# A nanobody against the C-terminal helix of a C-methyltransferase domain-containing protein

A helix that exposes leucines and isoleucines among arginines and lysines sets a binder a mixed problem: it must cover the hydrocarbon without stranding the charges away from water or a partner. Such a helix formed much of the site on this target, a C-methyltransferase domain-containing protein from the Cyanobacteriota/Melainabacteria group.

Target sequence: MIKGIKMQYFEEFLKKINFEKQLKKMAKVYKNKKILIYGAGSFYEVLHSNYDLSCLNIIGISDKNKTAGNVQTLYGYPAIKPGDIKKINPDVILVGLPDPIYLIEALKIDYSGIKIAPLVNKDRIEFLREILKI

Starting nanobody: QVQLVESGGGLVQAGGSLRLSCAASGRTDDIVIAGWFRQAPGKEREFVAVVLISTGATDYAHSVKGRFTISRDNAKNTVYLQMNSLKPEDTAVYYCAVLTLLPGGLYYRYWGQGTQVTVSS

The two are predicted to dock like this:
């Protein structure tokens, strides 16, 4: 079967891992920190639509494809071209992908000195196994 | 697009062993996880084992831990399931599955045709 992952599956998985509780902890960890979101695809859309991210000081969103050209805002935040991230000088980049490990490694090379972490912490093999199981 | 061909199933007596193979072809560089599932008649398909392609990390259903081993050979694009100490309750059609991740966060799942494993008492 050659099909993409339904957004409903991401919704259910986030409930299973209790992302709401994780988000509250994250708000404490990043209190008074400037947060840039990197990666604004369908997984981030599920997060934005189902959770109140206003507890995080998100100063902008960057996405390789969506923040090109004359895009000024995305999901109500400033749209930041990847080339402008260092000028914005965030304290942390949170990666909004469902399986962010390779992108995190690449971003650490490109933005050394900035903390790079996933927006959603999860067991990677559990996440991928549950998608495979569908 | 990825094509999966399972082999190695058959009839074996309880306590015996079988090794299943799943050969992948096509756009195999995008595979992130591979696994085995099984379905006995009248039952839902159930998870057996998975392996992360990049790291080799594995996970197993509780019912097969210690008896089954999943492994991969990335050079051959093949995933194996070594099944030891087989029990009649292991009787099922065994399916290989893989998940690919493409640009844009697009996940696609592919299934093999299945291979029958029958364990006689």
């Amino acid at each position: 079967m050659i099909k993409g992952i339904k957004m409903q599956y991401f919704e259910e998985f986030l409930k299973k891992i209790n992302f709401e509780k994780q988000l509250k902890k994250m708000a404490k960890v990043y209190k008074n920190k400037k947060i840039l979101i990197y990666g604004a695809g369908s997984f981030y859309e599920v997060l934005h639509s189902n959770y109140d991210l206003s507890c995080l000081n998100i100063i902008g969103i960057s996405d390789k494809n969506k923040t090109a050209g004359n895009v000024q805002t995305l999901y109500g935040y400033p749209a930041i071209k990847p080339g402008d991230i260092k000028k914005i000088n965030p304290d942390v980049i949170l990666v909004g992908l469902p399986d962010p490990i390779y992108l995190i490694e690449a971003l650490k090379i490109d933005y050394s000195g900035i903390k790079i972490a996933p927006l959603v912490n999860k067991d990677r093999i559990e996440f991928l196994r549950e998608i495979l199981k569908i | 697009q990825v094509q999966l061909v399972e082999s190695g199933g058959g009839l074996v007596q309880a306590g015996g062993s079988l090794r299943l193979s799943c050969a992948a072809s096509g756009r195999t560089d995008d595979i992130v996880i591979a696994g085995w599932f099984r379905q006995a008649p009248g039952k839902e398909r159930e998870f057996v084992a998975v392996v992360l392609i990049s790291t080799g990390a594995t996970d197993y259903a509780h019912s097969v831990k210690g008896r089954f081993t999943i492994s991969r050979d990335n050079a051959k694009n093949t995933v194996y399931l070594q099944m030891n100490s087989l029990k009649p309750e292991d009787t099922a059609v065994y399916y290989c599955a893989v998940l690919t991740l493409l640009p844009g966060g697009l996940y696609y799942r592919y299934w093999g045709q299945g291979t029958q494993v029958t364990v006689s008492s």

Nothing was tested at the bench, so all structures and effects on binding are computed predictions. Residues are numbered sequentially along each chain, without an antibody numbering scheme.

In the starting model, all three CDRs and the nanobody's framework residues Phe37 and Phe47 met the target's C-terminal helix, while CDR3 also reached its N-terminal segment. Each mutant was made from the current lead, the best design up to that point, and compared with it.

## The target's C-terminus and CDR2

Phenylalanine in place of Arg109, in CDR3, was predicted to be severely damaging. The arginine had lain against the target's Leu132 and Ile134 and hydrogen-bonded to their backbone. A phenyl ring cannot donate such bonds, which may be why the mutant could not be placed reliably on the target.

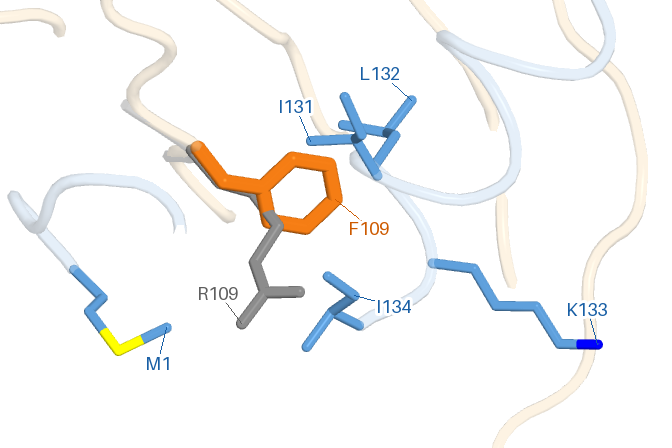
Phenylalanine (orange) in place of Arg109 (gray), laid onto the earlier pose, with the target's Met1 and Ile131 to Ile134 in blue. In every panel, a dashed line is a polar contact in that particular model; the text follows the consensus of the predictions, so the two can differ.

With methionine in place of Ser54, in CDR2, the nanobody ranked far lower. The serine had hydrogen-bonded to the target's Tyr102, and the mutant gave no trustworthy complex. A long, nonpolar side chain presumably suited this polar spot poorly.

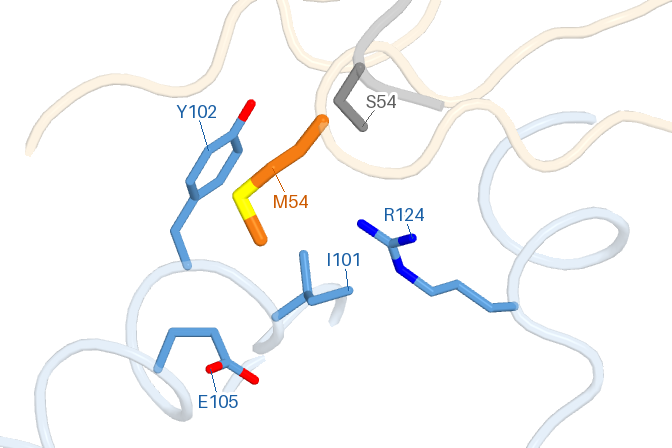
Methionine in place of Ser54, near the target's Ile101, Tyr102, Glu105 and Arg124.

Aspartate in place of Ser54 was predicted to improve binding, and this mutant became the current lead. Asp54 kept the hydrogen bond to the target's Tyr102, rested against that residue and added a salt bridge to its Arg124. Elsewhere, the nanobody's Leu99 gained contact with the target's Leu132. Unlike methionine, a carboxylate can both accept a hydrogen bond readily and answer a positive charge, which probably explained the difference.

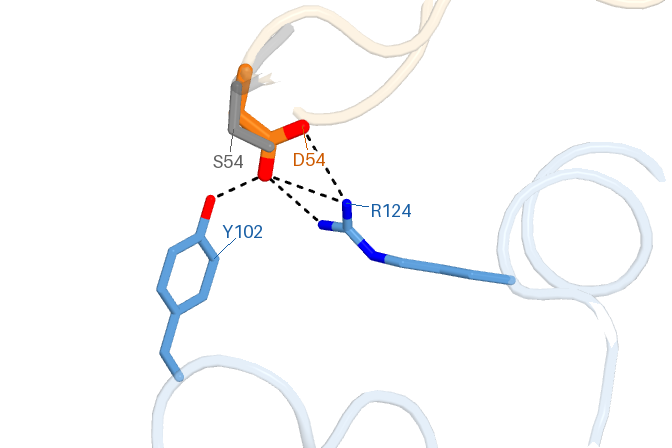
Aspartate in place of Ser54, with the target's Tyr102 and Arg124.

## The base of CDR3

Phenylalanine in place of Leu99 was expected to hurt binding badly. The leucine had fitted against the target's Ile131 and Leu132, whereas the mutant had no dependable binding mode. Since both side chains are hydrophobic, the likely trouble was shape, with a broad, rigid ring replacing a compact branch.

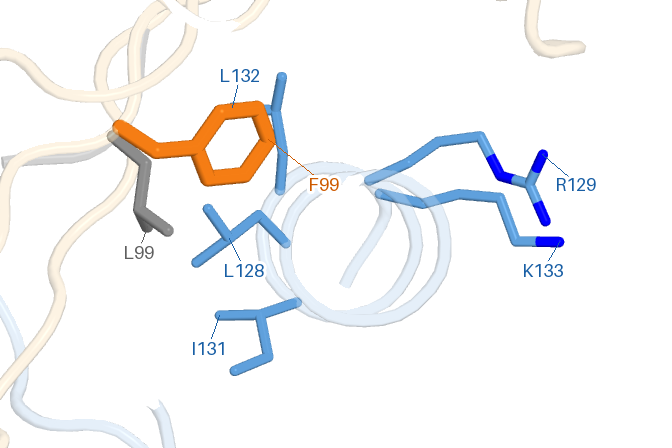
Phenylalanine in place of Leu99, laid onto the earlier pose beside the target's Leu128, Ile131 and Leu132.

Isoleucine in place of Val98 was predicted to be tolerated but brought no gain, so valine stayed. Either residue only grazed the target's Leu132, leaving an extra carbon little to do. Around it, the nanobody's Ile33 gained the target's Arg129, its Leu99 lost the target's Leu132, and its Arg109 approached the target's like-charged Lys3, with no evident net effect.

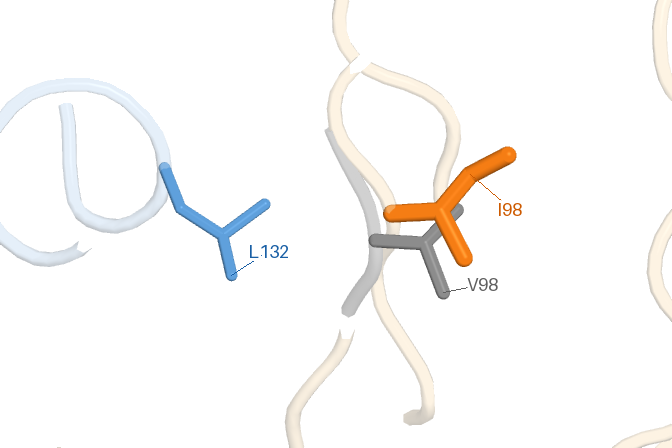
Isoleucine in place of Val98, with the target's Leu132.

The mutant with phenylalanine in place of Ala97 ranked far below the current lead. The alanine's methyl group had sat directly against the target's Leu132, and with the ring there, no convincing complex emerged. Alanine probably left just the room that this leucine needed.

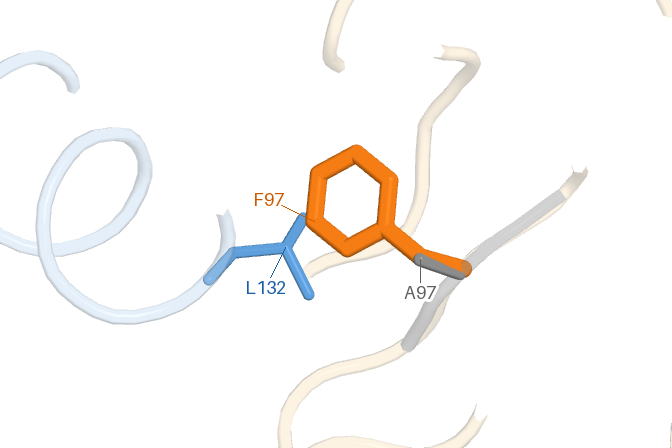
Phenylalanine in place of Ala97, laid onto the earlier pose next to the target's Leu132.

Methionine in place of Arg109 was predicted to diminish binding sharply. In the current lead, the arginine touched the target's Leu132 and Ile134 and hydrogen-bonded to the backbone of the latter; the mutant's placement was uncertain. A flexible nonpolar chain had now fared like an aromatic one, suggesting that the position depended on the guanidinium group.

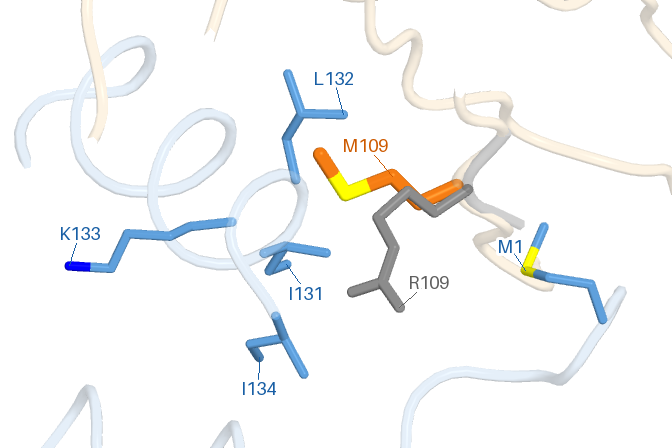
Methionine in place of Arg109, laid onto the earlier pose, with the target's Met1 and Ile131 to Ile134.

Arginine in place of Tyr110 was predicted to boost binding and was carried forward with Asp54. The tyrosine had been leaning on the target's Met1, but the arginine found no lasting partner. The nanobody's Ile33 gained the target's Arg129, and its Leu101 gained the target's Asp99 and Leu128. Meanwhile its Tyr108 left the target's Lys3 and Gly4, and its Arg109 stopped packing against the target's Ile134. Any benefit seemed indirect, perhaps from CDR3 settling away from the target's N-terminus.

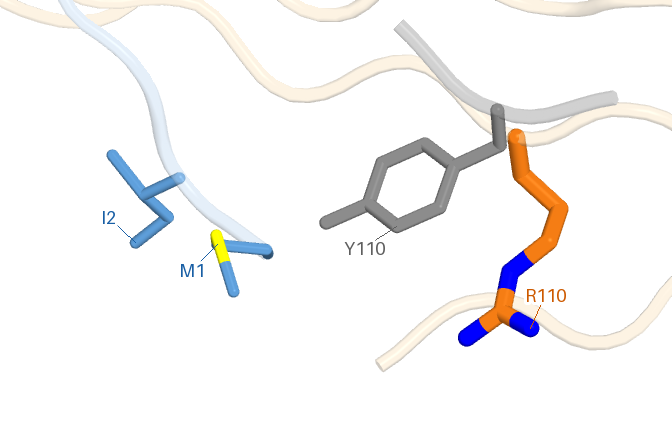
Arginine in place of Tyr110, with the target's Met1 and Ile2.

## CDR1 and the flank of CDR3

Methionine in place of Ile33, in CDR1, ranked lower. It kept the isoleucine's contacts with the target's Leu128, Arg129 and Leu132 and reached Ile125 as well. Its neighbors rearranged, however: the nanobody's Leu99 and Tyr107 gained contact with the helix, while its Val32 and Leu101 lost theirs. The contacts alone did not explain the result, though a flexible methionine may cost more to immobilize than a β-branched isoleucine.

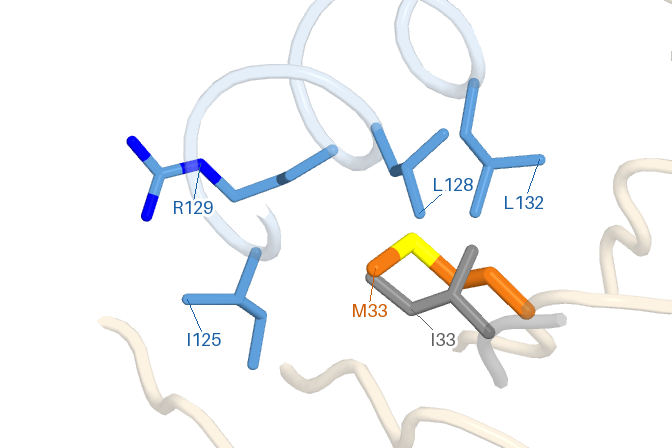
Methionine in place of Ile33, with the target's Ile125, Leu128, Arg129 and Leu132.

Lysine in place of Tyr108, in CDR3, was predicted to be advantageous, and it joined Asp54 and Arg110 in the current lead. The tyrosine had touched the target's Met1, whereas the lysine held no stable contact. Along the loop, Gly104 gained a backbone hydrogen bond to the target's Ser42, Leu106 settled against that serine, and Tyr107 gained a backbone hydrogen bond to the target's Tyr9. In exchange, the target's Leu128 lost the nanobody's Val32 and Leu101, and Leu101 also left the target's Asp99. Removing the ring plausibly freed the loop to lie more favorably.

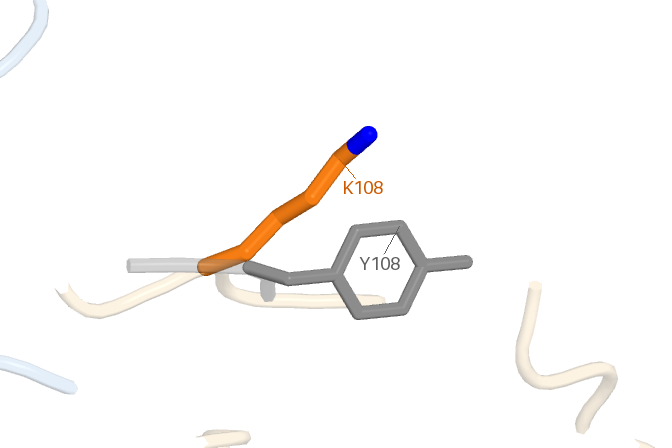
Lysine in place of Tyr108, with the old binder laid onto the new pose and no target residue near enough to draw.

Serine in place of Asp29, in CDR1, left the ranking essentially unchanged and was not kept. Neither side chain engaged the target consistently, so the charge there appeared to matter little.

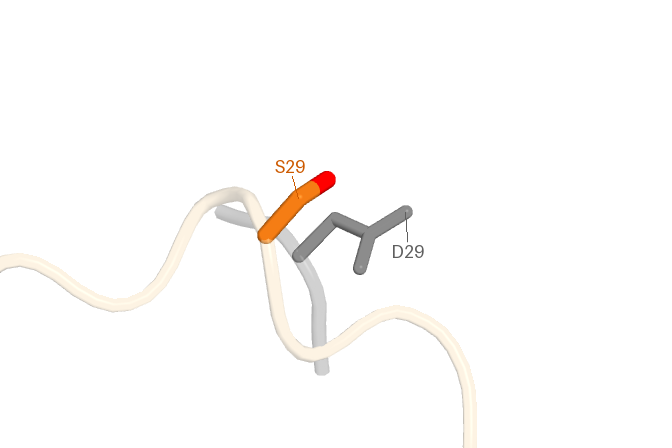
Serine in place of Asp29, with no target residue close enough to show.

## Along the CDR3 loop

Histidine in place of Gly105 was predicted to impair binding. The glycine had only brushed the target's Phe10 and Pro98. Histidine reached the target's Leu97, but the adjacent Leu106 of the nanobody came off the target's Ser42. A side chain here may have disturbed a turn that glycine made easily.

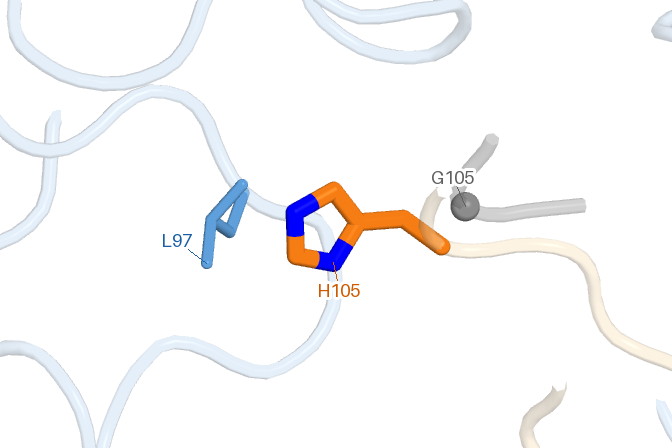
Histidine in place of Gly105, with the target's Leu97.

Putting methionine in place of Tyr107 was expected to hurt. The tyrosine had nestled among the target's Tyr9, Phe10, Pro98, Phe127, Leu128 and Ile131. Methionine retained only Pro98 and Phe127 of these, and took up packing and a backbone-to-backbone hydrogen bond with the target's Ile5. Other losses included the bond from the nanobody's Gly104 to the target's Ser42. A slender thioether apparently could not span this hydrophobic patch as the ring had.

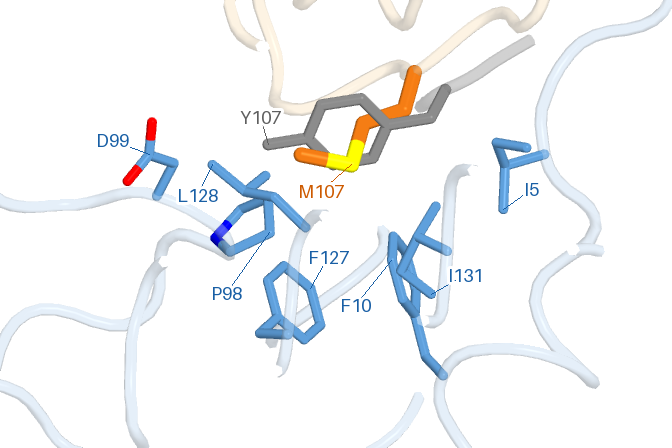
Methionine in place of Tyr107, among target residues including Ile5, Phe10, Pro98 and Phe127.

Leucine in place of Gly104 ranked lower than the current lead. The glycine's backbone hydrogen bond to the target's Ser42 gave way to a glancing contact, and the nanobody shifted on the target. Its Val32 and Leu101 recovered their earlier contacts, but its Leu106 and Tyr107 lost the target's Ser42 and Tyr9, respectively. This largely undid the arrangement that had arrived with Lys108, which probably relied on glycine's backbone freedom.

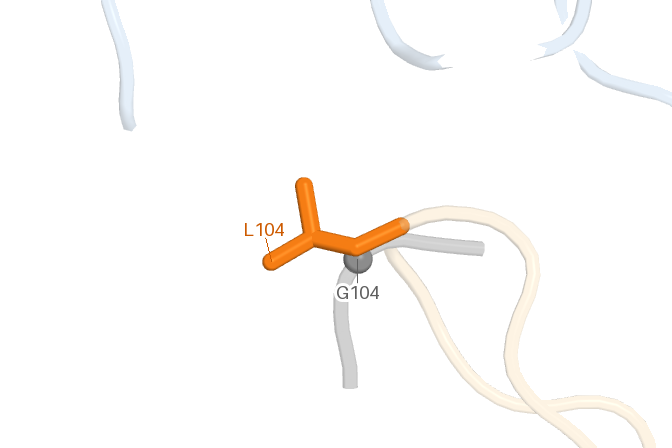
Leucine in place of Gly104, with no target residue within drawing range.

Proline in place of Leu99 was predicted to diminish binding greatly. It still met the target's Leu132 but no longer reached Ile131. The nanobody's Ile33 and Ala97 also lost packing against the helix, and its Tyr107 lost the hydrogen bond to the target's Tyr9, although its Arg109 regained packing with the target's Ile134. Proline is shorter, lacks an amide hydrogen and may have distorted the loop's base. Together with the phenylalanine result, this pointed to a need for leucine's shape.

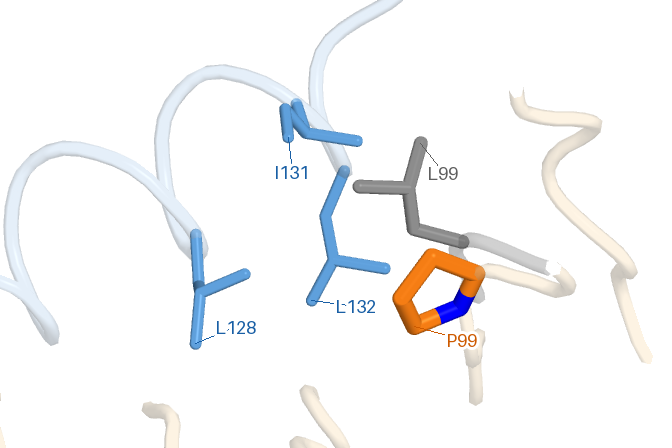
Proline in place of Leu99, with the target's Leu128, Ile131 and Leu132.

## The interface as a whole

The best design carried aspartate in place of Ser54, lysine in place of Tyr108 and arginine in place of Tyr110. It ranked far higher than the starting nanobody, and its interface was predicted with confidence.

Final sequence: QVQLVESGGGLVQAGGSLRLSCAASGRTDDIVIAGWFRQAPGKEREFVAVVLIDTGATDYAHSVKGRFTISRDNAKNTVYLQMNSLKPEDTAVYYCAVLTLLPGGLYKRRWGQGTQVTVSS

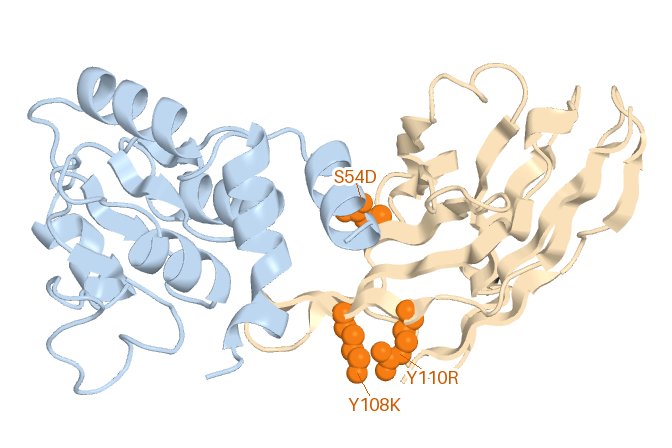
The final complex, with the target pale blue, the nanobody pale orange and the changed side chains, Asp54, Lys108 and Arg110, as orange spheres.

The predictions favored a closely fitted hydrophobic surface against the target's C-terminal helix, supplied by the nanobody's Ile33, Phe37, Phe47, Val50, Leu52, Ala97 and Leu99. Where this surface was varied, they preferred branched aliphatic side chains at 33 and 99 and a small one at 97. Polar partners lined its rim: the nanobody's Asp54 for the target's Tyr102 and Arg124, its Asp59 (never varied) for the target's Arg129, and its Arg109 for the backbone of the target's Leu132 to Ile134.

In CDR3, the predictions favored tyrosine at 107, glycines at 104 and 105, and lysine and arginine over the tyrosines at 108 and 110, though neither replacement held the target directly. They argued against aromatic bulk at 97 or 99, proline at 99, methionine at 33 or 107, large side chains at the two glycines, and nonpolar replacements for the hydrogen-bonding residues at 54 and 109.